Designing a minibinder for a Streptomyces carbohydrate-binding module

The target is a Streptomyces protein containing a glycosyl hydrolase family 98 putative carbohydrate-binding module, possibly represented here by one domain.

Target sequence: MTVMEPVTGGTNFQEEGAVINTERFTEAVTYRTNCYEGKVTYHLGREWSSLSFTAGIEDTSDDTRMRLTVRGDGKVLTTSTLTLGTSKKVKLDVSGVLRLQVVLTPVRSTCNLVSDTVVALGDPTLTNP

Starting binder: FLGMTPEEYADEVIREFKARVGPDADEDEVKDRFVYMIRPKRDGFQARLRRHREGSPGYRESYDDLATAHAVFMAVYAQLVAEARARARAAQ

Modelled complex:
Amino acid sequence: MTVMEPVTGGTNFQEEGAVINTERFTEAVTYRTNCYEGKVTYHLGREWSSLSFTAGIEDTSDDTRMRLTVRGDGKVLTTSTLTLGTSKKVKLDVSGVLRLQVVLTPVRSTCNLVSDTVVALGDPTLTNP
Amino acid sequence: FLGMTPEEYADEVIREFKARVGPDADEDEVKDRFVYMIRPKRDGFQARLRRHREGSPGYRESYDDLATAHAVFMAVYAQLVAEARARARAAQ
């Protein structure tokens, strides 16, 4: 399954390859930031039952922490803290979800002004089992 | 700091944003468009910093400017978001 089309907030998100904890993903959604929240909303149209991806900090980034929050129609589906050198495999039940919101929030105490952090969602896949 | 006070720079950033985006952007559009607008500005401060050896006077000056600019961007971001929220409340 390929990349979701954003409804809002997609201007600062890119579709490109990424490396998360030494694992390469040829298709990823990335957000390059230095202490700014990233937020994007996708229209799922209640057409899907599952969303999966591998989340993490791209290996070339500074050692910062980012919080991932995913909401379906306003309800939190998952929240996790992402750190360099780890990955989190995420599988979410999105049955009946009209709009999906992904929020990437920096953990401010770890912000580094000198260089950027790249958060990546590797191989984002929507399915209908 | 760039030949101006941080407050003067903040006013410039606000004016530039409002000229590009207009007066009626909602909160989500403000957040998205502001981050987009300041990205090249931040890249410029970081590039200037990288021209200097860590520990040198030039590095310290460039780092202080980057830190000041970042503080300005965060303050302006908060202000623009607050204004968008106020507009949304007034429209209810």
């Amino acid at each position: 399954m390929t990349v979701m089309e954003p409804v809002t907030g997609g201007t600062n998100f890119q579709e490109e390859g990424a490396v998360i904890n030494t694992e390469r993903f040829t298709e990823a959604v990335t957000y390059r930031t230095n202490c700014y929240e990233g937020k994007v909303t996708y229209h799922l149209g209640r057409e899907w039952s599952s969303l999966s991806f591998t989340a993490g900090i791209e290996d070339t980034s500074d050692d910062t922490r980012m919080r991932l929050t995913v909401r379906g129609d306003g309800k939190v589906l998952t929240t996790s803290t992402l750190t360099l050198g780890t990955s989190k495999k995420v599988k979410l039940d999105v049955s009946g979800v009209l709009r999906l919101q992904v929020v990437l929030t920096p953990v401010r105490s770890t912000c580094n002004l000198v260089s950027d952090t790249v958060v990546a969602l590797g191989d984002p896949t929507l399915t209908n089992p | 700091f760039l030949g101006m006070t941080p407050e003067e720079y903040a006013d410039e950033v606000i004016r530039e944003f409002k000229a590009r985006v207009g007066p009626d952007a909602d909160e989500d559009e403000v957040k998205d468009r502001f981050v987009y607008m300041i990205r090249p500005k931040r890249d410029g401060f970081q590039a200037r910093l990288r021209r200097h050896r860590e520990g040198s006077p030039g590095y310290r000056e460039s780092y202080d400017d980057l830190a000041t600019a970042h503080a300005v961007f965060m303050a302006v971001y908060a202000q623009l978001v607050a204004e968008a929220r106020a507009r949304a409340r007034a429209a209810q």

All structures and binding outcomes here are computed predictions, not measurements.

Design 1. Problem: Binder Gln46, in helix 2, packs against target Val114 and hydrogen-bonds to the backbone of Leu113 and Val114. What does p.Gln46Arg do? Solution: It is predicted to strengthen binding, and the variant becomes the parent sequence. Arginine lies along target Val114 and Ser115, bonds to the backbone of Leu113 and Ser115, and adds a salt bridge with Asp116. Its reach and positive charge probably suit this acidic loop.

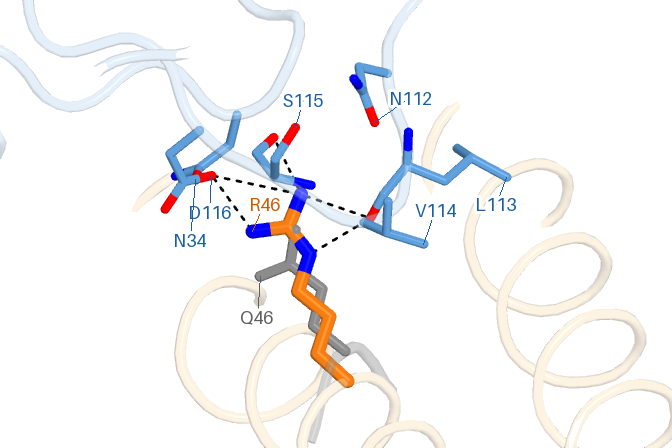
Mutation p.Gln46Arg beside target Asn34 and Asn112 to Asp116, with the old side chain gray, the new one orange and target residues blue. In every panel, a dashed line is a polar contact in that particular model; the discussion ignores those that don't recur across predictions.

Design 2. Problem: Binder Phe73, in helix 3, only grazes target Tyr36. How does p.Phe73Met fare? Solution: Predicted binding is essentially unchanged, and the parent sequence stays. Methionine makes equally little contact, suggesting a peripheral position.

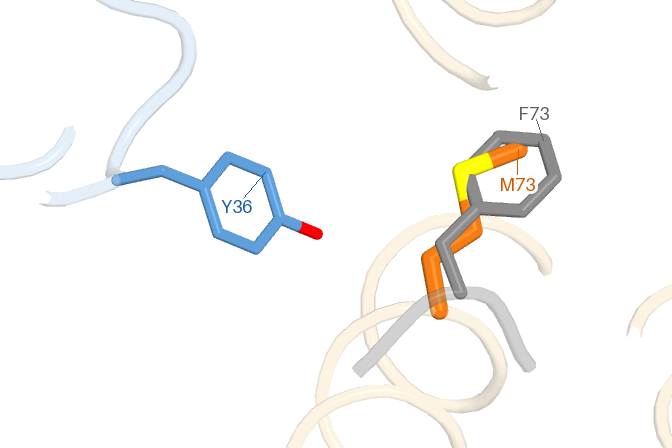
Mutation p.Phe73Met near target Tyr36.

Design 3. Problem: Binder Asp32, in helix 2, rests on target Gly9 and hydrogen-bonds to Thr11 and Asn12. What follows from p.Asp32Glu? Solution: The predicted effect is positive, and the mutation is carried forward. Glutamate trades one bond to target Asn12 for bonds to the backbone of Gly10 and Thr11, and also packs against Thr11. The extra methylene likely brings the carboxylate within reach of the loop's amides.

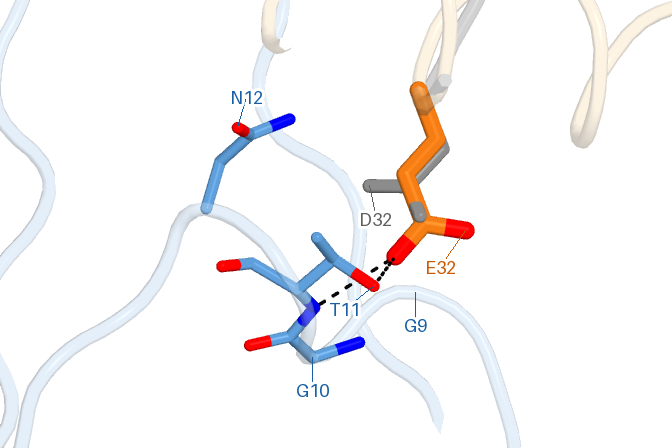
Mutation p.Asp32Glu beside target Gly9 to Asn12.

Design 4. Problem: Binder Arg46 holds the target loop from Asn112 to Asp116, while Ala67, in helix 3, brushes target Leu113. What happens with p.Arg46Tyr plus p.Ala67Gly? Solution: The pair is predicted to destabilize the complex severely and is dropped. No reliable binding arrangement emerges. Tyrosine cannot form the salt bridge and glycine may loosen the helix, but their effects cannot be separated.

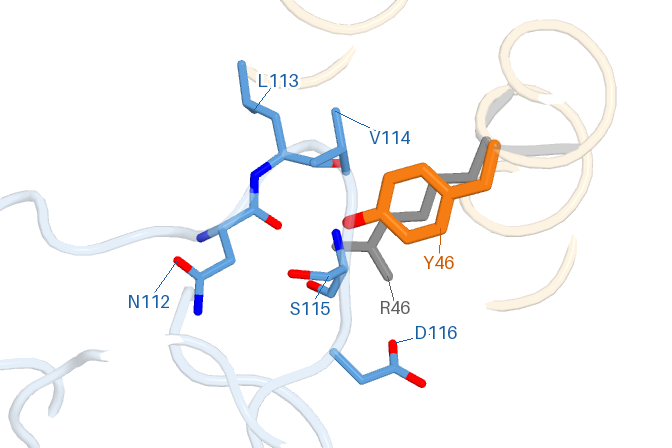
Mutation p.Arg46Tyr laid onto the parent pose, beside target Asn112 to Asp116.

Design 5. Problem: Binder His70, in helix 3, sits against target Cys35, Cys111 and Leu113. What does p.His70Arg bring? Solution: The variant comes out far behind in the prediction, so histidine stays. The binder cannot be placed with confidence. A long, charged side chain may fit poorly against this largely nonpolar patch.

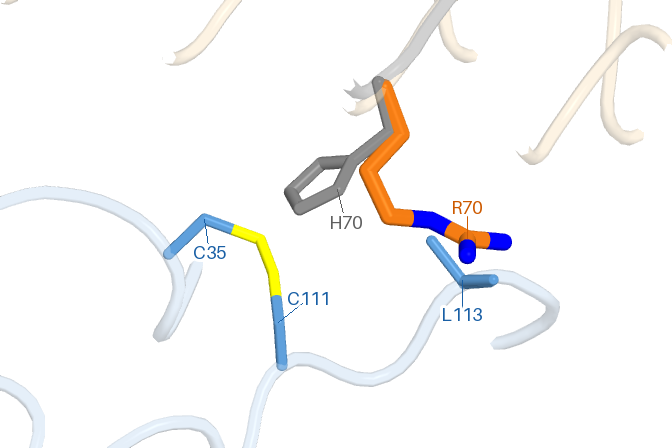
Mutation p.His70Arg laid onto the parent pose, near target Cys35, Cys111 and Leu113.

Design 6. Problem: Binder Ala67 makes only glancing contact with target Leu113. What is the effect of p.Ala67Met? Solution: It is predicted to impair binding greatly and is discarded. The docking becomes uncertain, perhaps because there is no room here for a larger side chain.

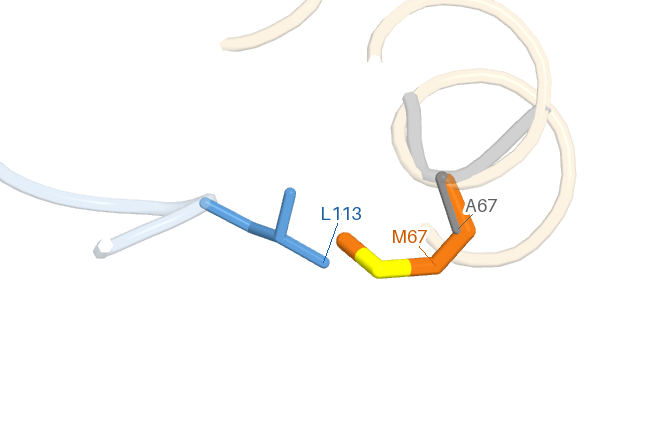
Mutation p.Ala67Met laid onto the parent pose, near target Leu113.

Design 7. Problem: Binder Leu66, in helix 3, packs against target Leu113 and Val114. How does p.Leu66Phe compare? Solution: The predicted effect is strongly negative, and leucine remains. No dependable pose is found. Both side chains are hydrophobic, so shape is the likelier issue.

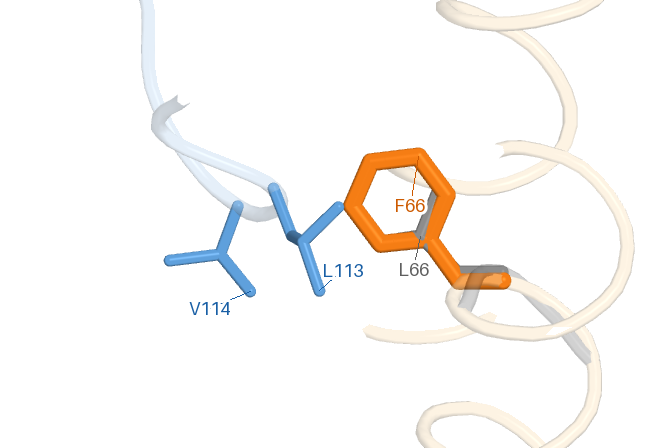
Mutation p.Leu66Phe laid onto the parent pose, beside target Leu113 and Val114.

Design 8. Problem: Binder Glu32 engages target Gly9 to Asn12, and Leu49, in helix 2, touches target Val114. What comes of p.Glu32Arg with p.Leu49Ala? Solution: Together they are predicted to weaken binding sharply, and neither is kept. The binder adopts a different pose, with neither new residue in steady contact. Losing the carboxylate, the hydrophobic contact or both could be responsible.

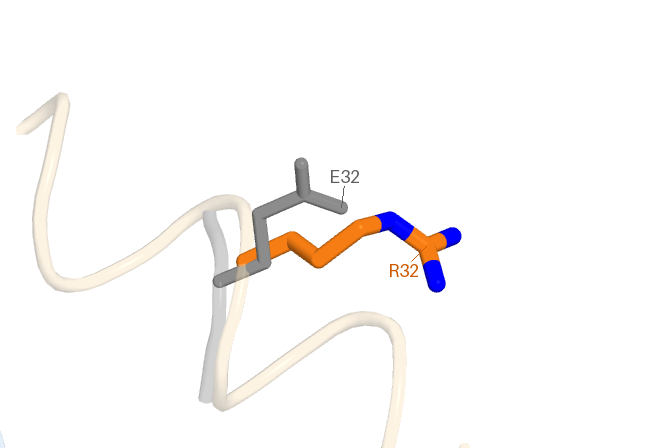
Close-up of binder mutation p.Glu32Arg.

Design 9. Problem: Binder Met74, in helix 3, lies against target Tyr36. What does p.Met74Asp do? Solution: It is predicted to stabilize the complex and enters the parent sequence. Aspartate hydrogen-bonds to target Tyr36, including through backbone, and forms a salt bridge with Arg108. These gains apparently outweigh the loss of binder Arg46's bond to target Asn112 and binder His70's contact with target Cys35.

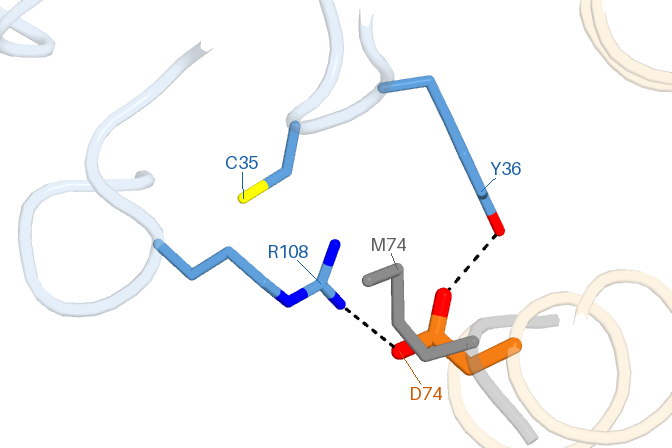
Mutation p.Met74Asp near target Cys35, Tyr36 and Arg108.

Design 10. Problem: Binder His70 now packs against target Leu113. How does p.His70Arg fare with binder Asp74 present? Solution: The predicted effect is again strongly negative, and the parent sequence stands. The pose remains unreliable, suggesting that an acid one helical turn away does not make arginine fit.

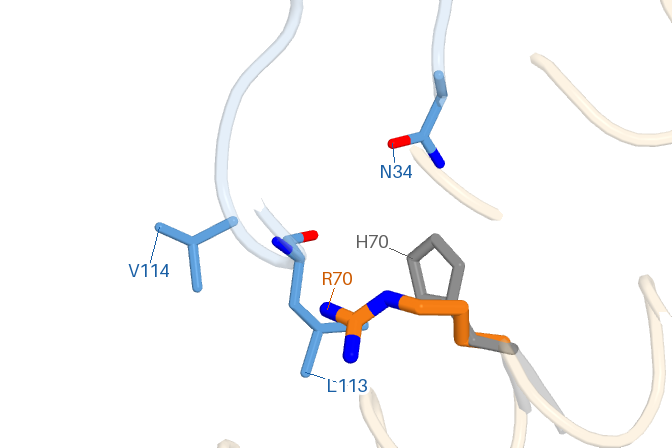
Mutation p.His70Arg laid onto the parent pose, near target Asn34, Leu113 and Val114.

Design 11. Problem: Binder Asp43, in helix 2, forms a salt bridge with target Arg32 and lies near the like-charged Asp116. What follows from p.Asp43Trp? Solution: Tryptophan is predicted to destabilize the complex greatly and is rejected. No trustworthy pose results. The bulky ring may crowd this polar site while offering nothing to replace the salt bridge.

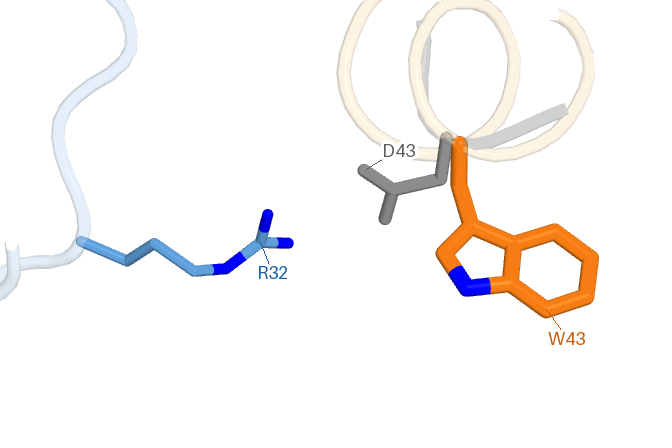
Mutation p.Asp43Trp laid onto the parent pose, near target Arg32.

Design 12. Problem: Binder Tyr77, in helix 3, packs against target Tyr36. What happens with p.Tyr77Arg? Solution: The design falls far behind in the prediction, so tyrosine stays. The binder's placement becomes uncertain, possibly because a flexible, charged chain replaces ring-to-ring packing.

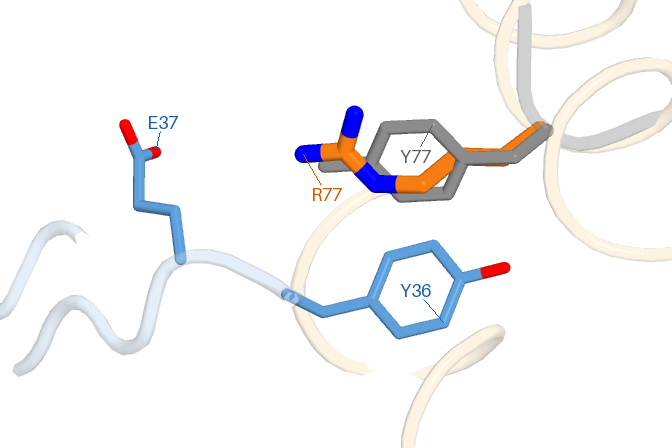
Mutation p.Tyr77Arg laid onto the parent pose, near target Tyr36 and Glu37.

Design 13. Problem: Binder Asp43 still lies between target Arg32 and Asp116. What is the effect of p.Asp43Gln? Solution: The prediction is about level, and aspartate is retained. Glutamine gives up the salt bridge with target Arg32 but replaces repulsion from Asp116 with a hydrogen bond. The changes plausibly cancel, so charge seems dispensable here if the residue remains polar and moderately sized.

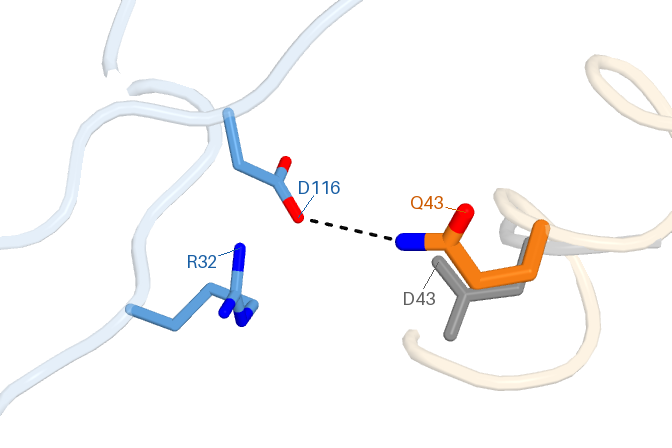
Mutation p.Asp43Gln near target Arg32 and Asp116.

Design 14. Problem: Binder Leu66 still contacts target Leu113 and Val114. How does p.Leu66Met compare? Solution: It is predicted to impair binding severely and is set aside. As with phenylalanine, no convincing pose appears, suggesting that leucine's compact, branched shape matters.

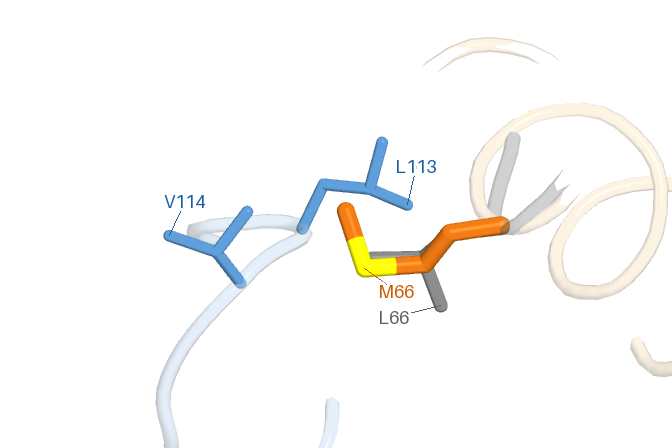
Mutation p.Leu66Met laid onto the parent pose, beside target Leu113 and Val114.

Design 15. Problem: Binder Asp74 bonds to target Tyr36 and Arg108, and binder Tyr77 rests on target Tyr36. What do p.Asp74Glu and p.Tyr77Leu do together? Solution: They are predicted to weaken binding greatly, leaving the parent sequence in place. Glutamate keeps the salt bridge but loses the hydrogen bonds to target Tyr36, which leucine still touches. Binder Lys31 also loses its salt bridge with target Glu37, and binder Arg39 and Arg46 lose packing on target Asn12 and Ser115, respectively. A looser fit around the target tyrosine may spread across the interface, though neither mutation can be singled out.

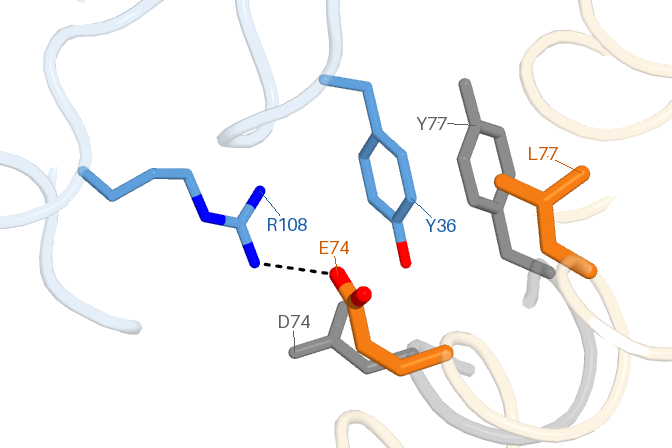
Mutations p.Asp74Glu and p.Tyr77Leu near target Tyr36 and Arg108.

Design 16. Problem: In helix 2, binder Tyr36 packs against target Thr11, and binder Arg42 against target Asn34. What comes of p.Tyr36Ser with p.Arg42Ile? Solution: The pair is predicted to improve binding, and both mutations join the parent sequence. Serine only skims target Thr11 and Asn12, isoleucine keeps the Asn34 contact, and binder His70 gains packing on target Tyr36. Smaller side chains may let the helices settle, but the contacts do not reveal which mutation helps.

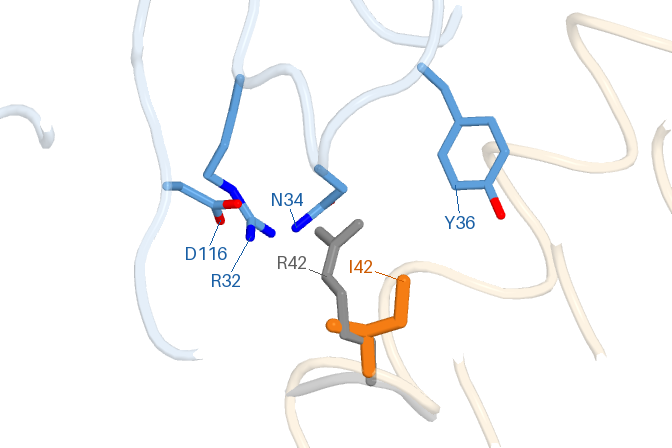
Mutation p.Arg42Ile near target Arg32, Asn34, Tyr36 and Asp116.

Design 17. Problem: Binder Arg15, in helix 1, has no lasting contact with the target. What does p.Arg15Gly do? Solution: The variant comes out behind in the prediction, and arginine stays. Glycine makes no steady contact either, yet binder His70 loses its packing on target Tyr36. Direct contacts do not explain this, though glycine may weaken the supporting helix.

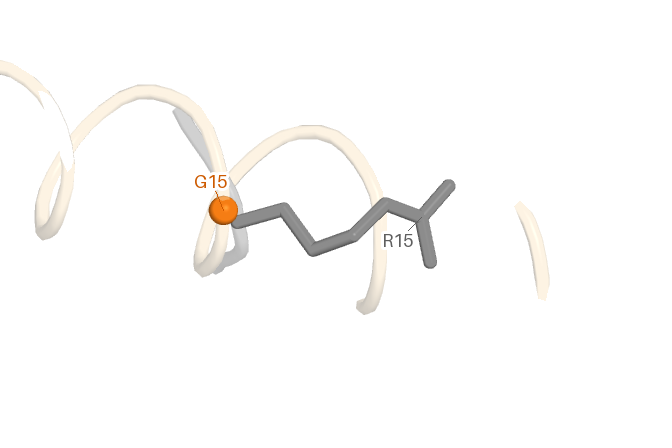
Mutation p.Arg15Gly, with no target residue close enough to be drawn.

Design 16 is the best overall, combining p.Asp32Glu, p.Tyr36Ser, p.Arg42Ile, p.Gln46Arg and p.Met74Asp. It comes out far ahead of the starting binder in the prediction, with a confidently modelled interface.

Final binder: FLGMTPEEYADEVIREFKARVGPDADEDEVKERFVSMIRPKIDGFRARLRRHREGSPGYRESYDDLATAHAVFDAVYAQLVAEARARARAAQ

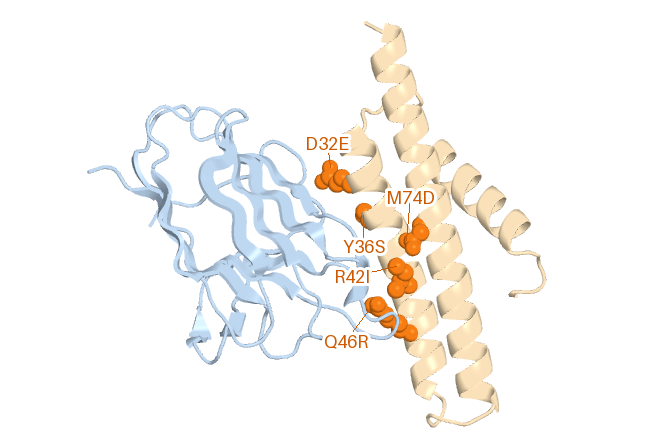
The final complex, with the target pale blue, the binder pale orange and side chains that differ from the start as orange spheres.

The predictions favor three polar anchors on the binder: Glu32 for the target's Gly9 to Asn12 loop, Arg46 for the target backbone and Asp116, and Asp74 for target Tyr36 and Arg108. They also favor close packing on target Leu113 and Val114, supplied by binder Leu49, Tyr63, Leu66 and His70, and on target Tyr36, supplied by binder Val35, Ile38, His70 and Tyr77. Binder Asp28 and Lys31 add salt bridges to target Lys39 and Glu37, although these positions were not varied. Binder Ser36 and Ile42 are favored as a pair, position 43 accepts aspartate or glutamine, and position 73 tolerates methionine.

In the binder, the predictions argue against phenylalanine or methionine at 66, added bulk at 67, tryptophan at 43, arginine at 70 or 77, and glycine at 15. Every paired change that replaced one of the three anchors also fared much worse, so the predictions favor keeping them intact.